# Design review: a minibinder against Clostridium RNA 2',3'-cyclic phosphodiesterase

Target sequence: MRVYITIDFEDKIEDYFDKITTNIKAHCTSGSFTRKNNFHMTIRFIGEADDLQITKIKEILDKSVLELSPFELLIANLGIFKRKKTNILWIGVEQNSVLSKLHKEITNLLIEAKIPFYDKLFMPHITLGRRVMFNEDSEDLNSLIQFEKFSIPVKAITLMASKEENGKFNGVPIYKVNLKNTTTCK

Starting binder sequence: MSLLFYVLEDALEDFSDEQQKSIMDFAREAYDENAKSPKSEVKLMGKVLDLVAKFIKKNYSDESAYEVSEDANDLLIAFSDGNVFGLEEKYKN

Structure prediction before any mutation:
Amino acid sequence: MRVYITIDFEDKIEDYFDKITTNIKAHCTSGSFTRKNNFHMTIRFIGEADDLQITKIKEILDKSVLELSPFELLIANLGIFKRKKTNILWIGVEQNSVLSKLHKEITNLLIEAKIPFYDKLFMPHITLGRRVMFNEDSEDLNSLIQFEKFSIPVKAITLMASKEENGKFNGVPIYKVNLKNTTTCK
Amino acid sequence: MSLLFYVLEDALEDFSDEQQKSIMDFAREAYDENAKSPKSEVKLMGKVLDLVAKFIKKNYSDESAYEVSEDANDLLIAFSDGNVFGLEEKYKN
């Protein structure tokens, strides 16, 4: 089973990302765009894992959040990764020491448990679209799309799986861990 | 022809032509070998994608293997959800 560790978003935040994506589509000739209910930020990609490894990953997620309260991320910018022929559209996140510490803790626990993963420089982002081709004069997203910085809450971490369901290839949550809720208000 | 090969072709965009050929040749061989056992097309695609990622990790880098695996996975999900724009003709069949 192919698995990856993510932060998911509340409906109102997904609505906003979907609105941004819809506005960007008006300036594109083609692309594969993230669906509203599928926006996420990948913390760590694992890949193929067996049932024993998945059990260990669930325990790692439980351990990684034991002393972690909900925190906030600041959405910083829209960006483009230019590829040879196409583009990847994304939303950037400002540097956050809590997120960096969480990523490092999960990574250390994966190493300790001898669970292989794909090592990559951690660059937090939310993918909006892949294989994007723009209309001829669309080089600056900020001139085309109004973007407002805002904070998003991180309240949970999800283990996602790429599974078959009804003959379709889907990303599905298979485990979710809530961050410790202190005595503060909802 | 499996949707996987169209997805991989696009995911390998930044590789050289020689690297793309090597990776695609491996992918075709892995697909044919794993198709001998009864399984769904989706399960077959998932298995081959994992084998391709391991091949790229062994021959190139962890970073390239991660990027191809994530890109191909996202595109397979987007096609299952019908959330593509202007690409439908390329991936039809």

All structures and binding outcomes here are computed predictions, not measurements.

## Glu13 to Leu and Asp81 to Val

This mutant is predicted to perform far worse than the parent, meaning the best design so far, here the starting binder. Binder loop residue Glu13 hydrogen-bonds to the backbone of target Lys84, Lys85 and Thr86, while Asp81 in helix 4 forms a salt bridge with target Arg35. Hydrophobic side chains can do neither, which may explain why the mutant cannot be placed reliably on the target.

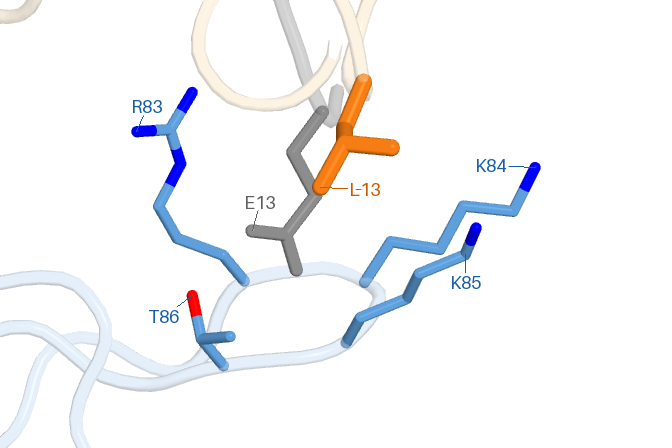
Glu13 to Leu beside target Arg83, Lys84, Lys85 and Thr86, with the old side chain gray, the new one orange and target residues blue. The close-ups each come from a single predicted structure, whose polar contacts are dashed; the text follows the consensus of the predictions, so the two can differ.

## Gly86 to Gln and Leu87 to Ala

The predicted verdict is an equivalent binder, so the parent stays. In the binder's last loop, position 86 only grazes target Thr29 and Ser30 either way. Ala87 gives up leucine's packing against target Ser30, Gly31, Ser32 and Arg131, but packing and a backbone hydrogen bond with target Thr29 may compensate.

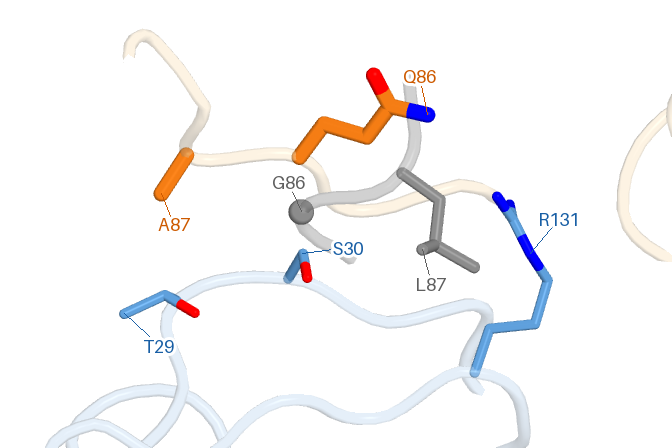
Gly86 to Gln and Leu87 to Ala near target Thr29, Ser30 and Arg131, with the parent overlaid on the new pose.

## Asn83 to Asp

Versus the parent, this mutant is expected to bind about equally well, and it is not kept. Binder loop residue Asn83 hydrogen-bonds to the backbone of target Phe33 and Thr34. Aspartate exchanges those bonds for a salt bridge with target Arg35, apparently an even trade.

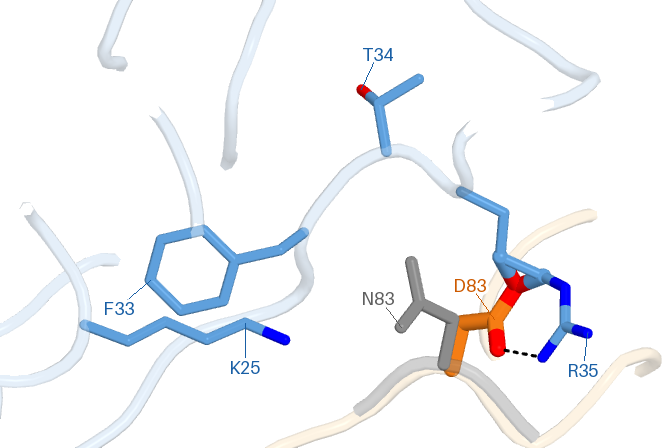
Asn83 to Asp beside target Lys25, Phe33, Thr34 and Arg35.

## Glu70 to Asp and Gly86 to Asp

Against the target, this pair is predicted to perform worse than the parent. Glu70 in binder helix 4 pairs with target Arg130, while binder Gly86 makes little contact. A shorter acid might reach the arginine poorly, but no dependable complex emerges, and neither change can be singled out.

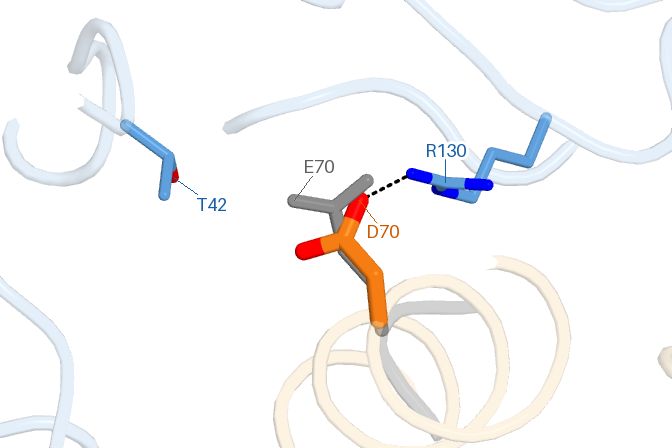
Glu70 to Asp near target Thr42 and Arg130.

## Ala78 to Thr

The computed verdict is a severely impaired binder. Ala78 in binder helix 4 only brushes target Ser32, and the mutant has no trustworthy bound arrangement, so contacts explain little. Threonine is larger and branched, and may crowd the site or strain the helix.

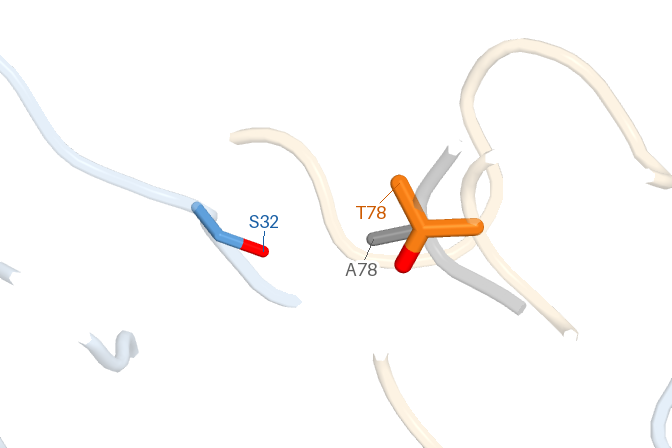
Ala78 to Thr near target Ser32, with the mutant overlaid on the parent's pose.

## Asp71 to Glu

Versus the parent, this mutant is predicted to bind better, and it becomes the new parent. Asp71 in binder helix 4 forms salt bridges with target Arg83, Arg130 and Arg131. Glutamate keeps those to Arg83 and Arg130, while binder Tyr66 gains a hydrogen bond to the backbone of target Phe45 and binder Glu63 meets target Lys120. The longer acid may let the helix settle more favorably, even with the Arg131 bridge gone.

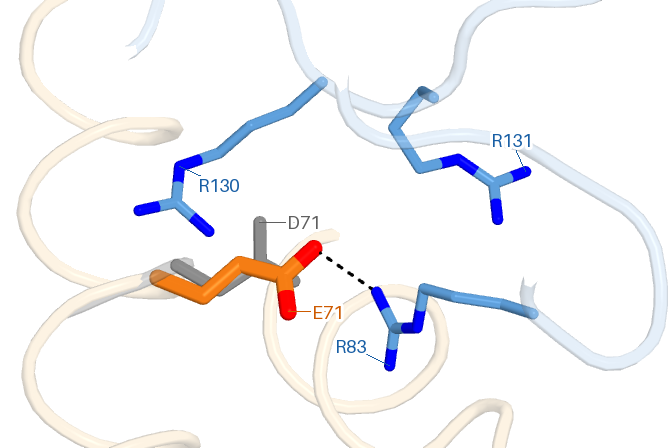
Asp71 to Glu among target Arg83, Arg130 and Arg131.

## Tyr66 to Phe and Glu71 to Leu

As modelled, this helix 4 mutant performs worse than the parent. Binder Phe66 still rests against target Phe45, Tyr118 and Lys120 but loses the hydrogen bond to the Phe45 backbone. Binder Leu71 touches target Arg130 but cannot form salt bridges. Packing alone seems a poor substitute for these polar contacts.

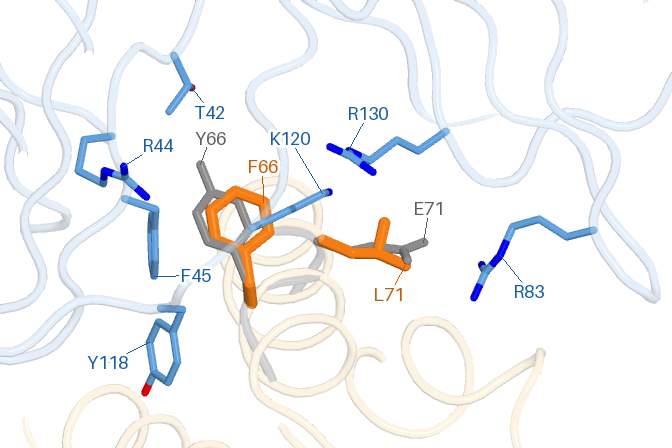
Tyr66 to Phe and Glu71 to Leu with target residues including Phe45, Arg83, Tyr118, Lys120 and Arg130.

## Ser40 to Gln and Glu63 to Phe

The prediction is a greatly impaired binder. Binder loop residue Ser40 hydrogen-bonds to target Glu164, and Glu63 in helix 4 lies against target Lys120. Neither replacement holds a lasting contact. Binder Lys57, Asp62 and Ala65 also lose interactions with target Tyr118 or Asp119, suggesting that this edge of the interface shifts.

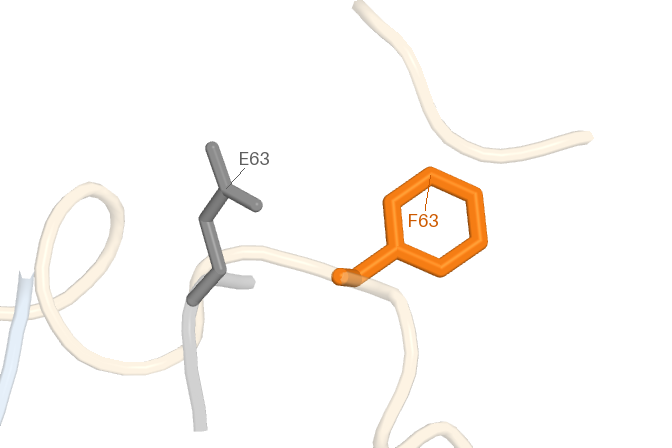
Glu63 to Phe, with the parent overlaid on the new pose and no target residue near enough to draw.

## Glu71 to Thr and Leu87 to Phe

Compared with the parent, this pair is expected to bind worse. Binder Thr71 hydrogen-bonds to target Arg130 but forfeits the salt bridges to it and to Arg83. Binder Phe87 keeps the packing on target Ser30 and Gly31 and reaches Arg131. As with leucine at 71, lost charge is a plausible cause, though neither mutant isolates it.

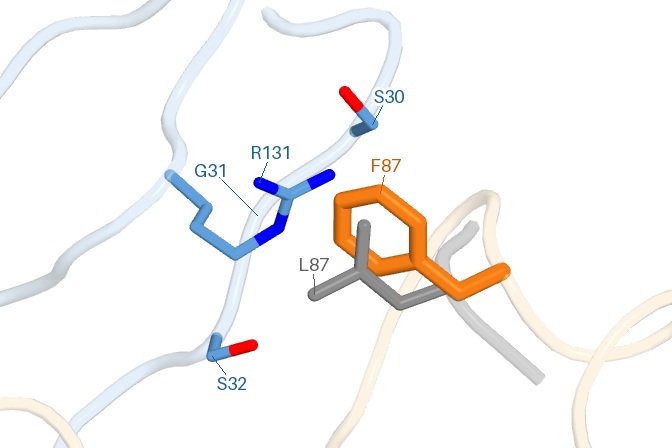
Leu87 to Phe beside target Ser30, Gly31, Ser32 and Arg131.

## Leu12 to Tyr and Phe85 to Lys

Against the target, this mutant is predicted to do worse than the parent. Binder position 12 makes little contact before or after. Binder loop residue Phe85 covers target Cys28, Thr29, Ser30 and Phe33. Lysine keeps only the Cys28 packing, and its new hydrogen bonds to the backbone of target Lys25 and Cys28 may not repay the loss.

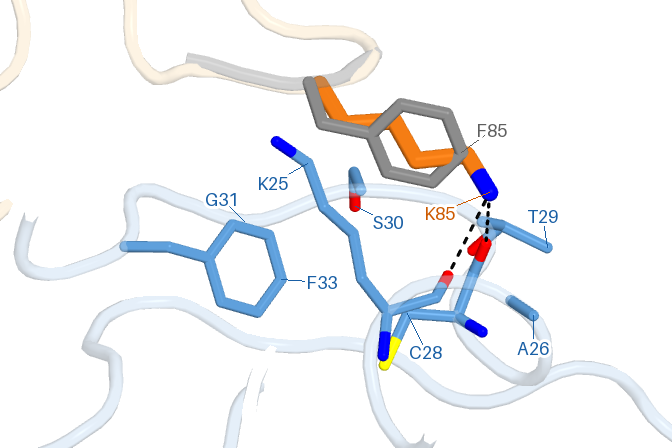
Phe85 to Lys with target residues including Lys25, Cys28, Thr29, Ser30 and Phe33.

## Ala65 to Gln and Ala78 to Glu

The modelled verdict on these helix 4 changes is an impaired binder. Binder Glu78 gains a salt bridge with target Arg35 and a hydrogen bond to target Asn38. However, binder Gln65 loses alanine's packing on target Tyr118, and binder Lys57 leaves that ring too. Disruption around the tyrosine may outweigh the gains, or position 78 may again resist a larger residue.

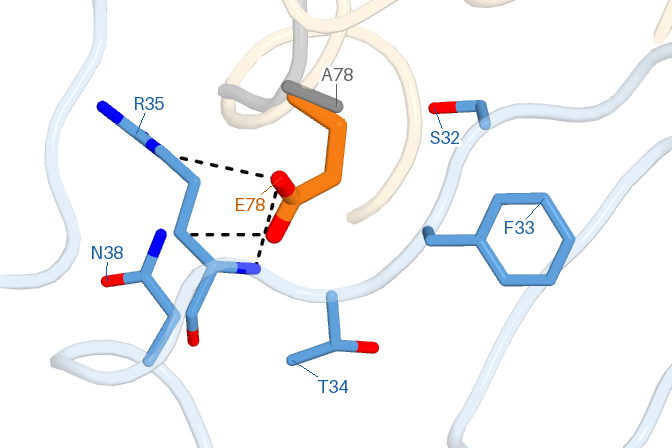
Ala78 to Glu beside target Ser32, Phe33, Thr34, Arg35 and Asn38.

## Met45 to Gln and Phe85 to Leu

Versus the parent, this mutant is computed to bind better, and both changes are carried forward. Binder Leu85 covers the same target residues as phenylalanine and keeps the backbone hydrogen bond with target Gly31, so an aromatic ring appears unnecessary. Gln45 in binder helix 3 gives up methionine's contact with target Phe169, while binder Leu75 regains packing on target Arg131. These contacts do not clearly explain the gain.

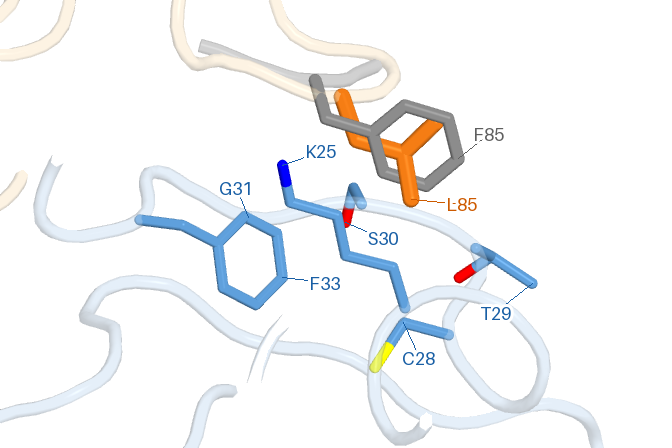
Phe85 to Leu beside target Lys25, Cys28, Thr29, Ser30, Gly31 and Phe33.

## Lys57 to Phe

This mutant is predicted to perform far worse than the parent. Lys57 in binder helix 3 lies against target Tyr118 and hydrogen-bonds to the backbone of target Phe117. Phenylalanine keeps the packing but cannot donate that bond, which suggests that the charged amine matters.

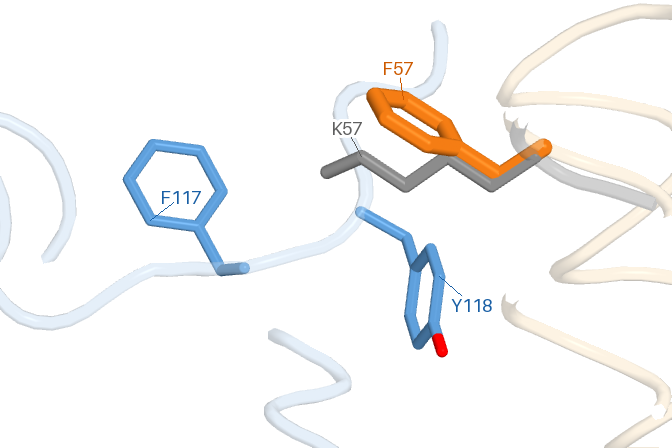
Lys57 to Phe beside target Phe117 and Tyr118.

## Lys57 to Phe and Asn83 to Asp

The computed verdict is a much weaker binder. Binder Phe57 now has no stable target contact, and binder Asp62 loses hold of target Asp119. Binder Asp83 touches target Arg35 but drops the hydrogen bonds to target Phe33. Given how each change fares alone, Phe57 is the likelier cause.

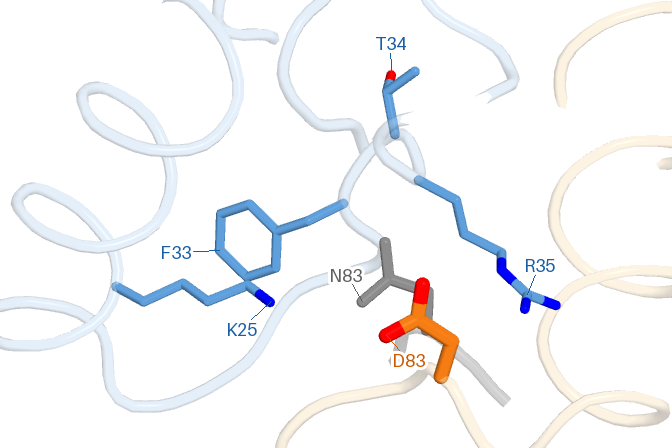
Asn83 to Asp near target Lys25, Phe33, Thr34 and Arg35.

## Glu63 to Asp and Glu67 to Ile

Relative to the parent, this helix 4 pair is expected to bind worse. Shortening binder Glu63 reduces its packing on target Lys120 to a light touch, and Ile67 removes a negative charge near the same lysine. Binder Asp62 also stops packing on target Asp119, so this end of the helix probably loosens.

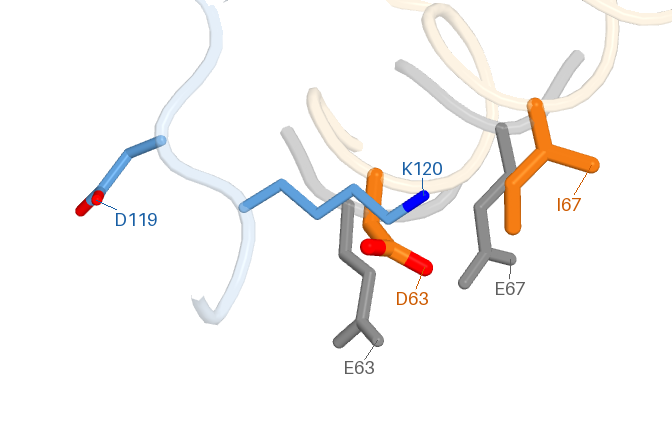
Glu63 to Asp and Glu67 to Ile beside target Asp119 and Lys120.

## Glu13 to Asp and Asp74 to Glu

In the prediction, this mutant performs far worse than the parent, although both charges are preserved. Binder Glu74 keeps the salt bridge with target Arg130. Binder Asp13 engages target Arg83 and Lys84 but loses the hydrogen bonds to Lys85 and Thr86 and the salt bridge with Arg131. The contacts point to insufficient reach at 13, though that change is not tested alone.

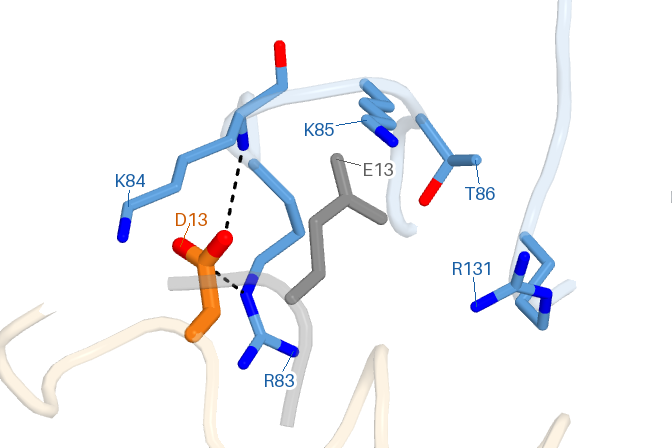
Glu13 to Asp beside target Arg83, Lys84, Lys85, Thr86 and Arg131.

## Leu76 to Phe

The predicted verdict is an impaired binder. Both side chains pack from binder helix 4 onto target Phe169, so the larger ring adds no new partner, and binder Leu87 loses its packing on target Ser30. The contacts offer no clear cause, although extra bulk may nudge the helix.

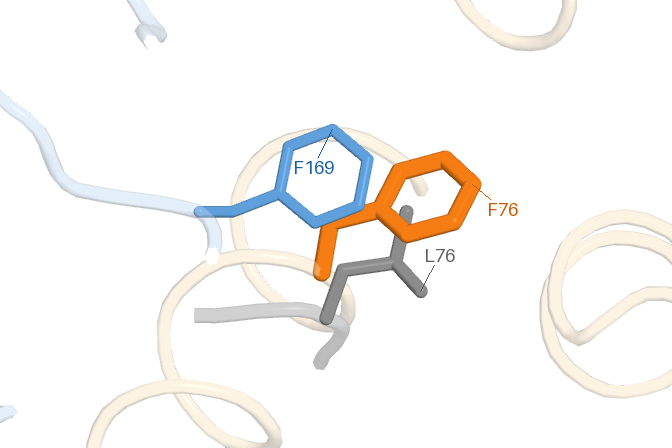
Leu76 to Phe beside target Phe169.

## Phe79 to Tyr and Ser80 to Gln

Versus the parent, this helix 4 mutant is predicted to bind better, and both changes are kept. Binder Ser80 only skims target Lys168 and Phe169, whereas glutamine packs against both and hydrogen-bonds to the Phe169 backbone. Neighboring binder Asp81 gains a salt bridge with target Lys168, while binder Tyr79 just grazes target Arg131. Glutamine's reach is a plausible explanation, but the two effects are not separated.

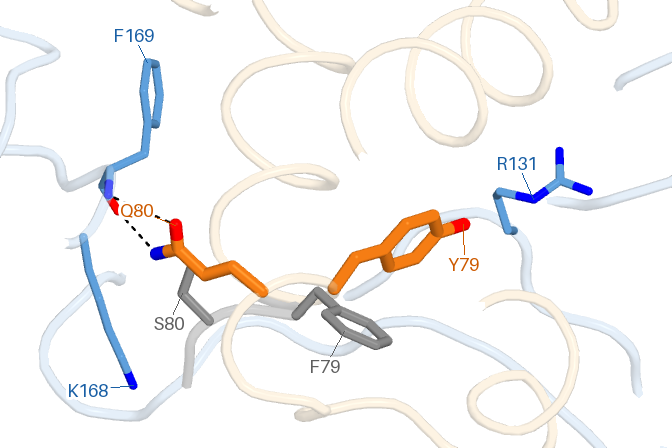
Phe79 to Tyr and Ser80 to Gln with target Arg131, Lys168 and Phe169.

## The final design and what the target wants

This last mutant is the best overall and is predicted to bind far better than the start, with a confidently modelled interface. It carries Met45 to Gln, Asp71 to Glu, Phe79 to Tyr, Ser80 to Gln and Phe85 to Leu.

Final binder sequence: MSLLFYVLEDALEDFSDEQQKSIMDFAREAYDENAKSPKSEVKLQGKVLDLVAKFIKKNYSDESAYEVSEEANDLLIAYQDGNVLGLEEKYKN

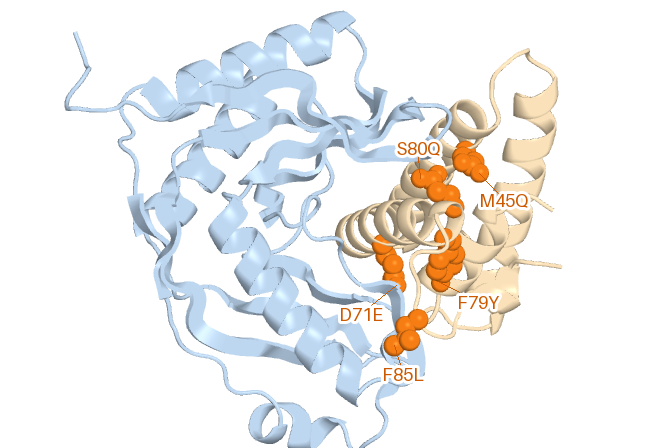
The final complex, with the target pale blue, the binder pale orange and side chains that differ from the start as orange spheres.

The predictions favor acids of suitable length facing target Arg83, Arg130 and Arg131, supplied by binder Asp10, Glu13, Asp14, Glu70, Glu71 and Asp74. Glutamate at 71 is the only improvement isolated by a single change, and glutamate at 13 appears to have the reach needed for target Lys85 and Thr86.

Around that charged center, they favor binder Lys57, a small Ala65 and Tyr66 against target Tyr118, with binder Glu63 and Glu67 beside target Lys120. Target Phe169 is best served by the aliphatic binder residues Val42, Leu49, Leu76 and Ile77, with Gln80 bonding to its backbone. Binder position 85 suits a hydrophobic side chain such as leucine, while 83, 86 and 87 tolerate some variation.

The predictions disfavor phenylalanine at binder positions 57 and 76 and threonine at 78. Paired changes also argue, less directly, against removing the charge at 13 or 71, shortening the acids at 13, 63 or 70, and placing lysine at 85.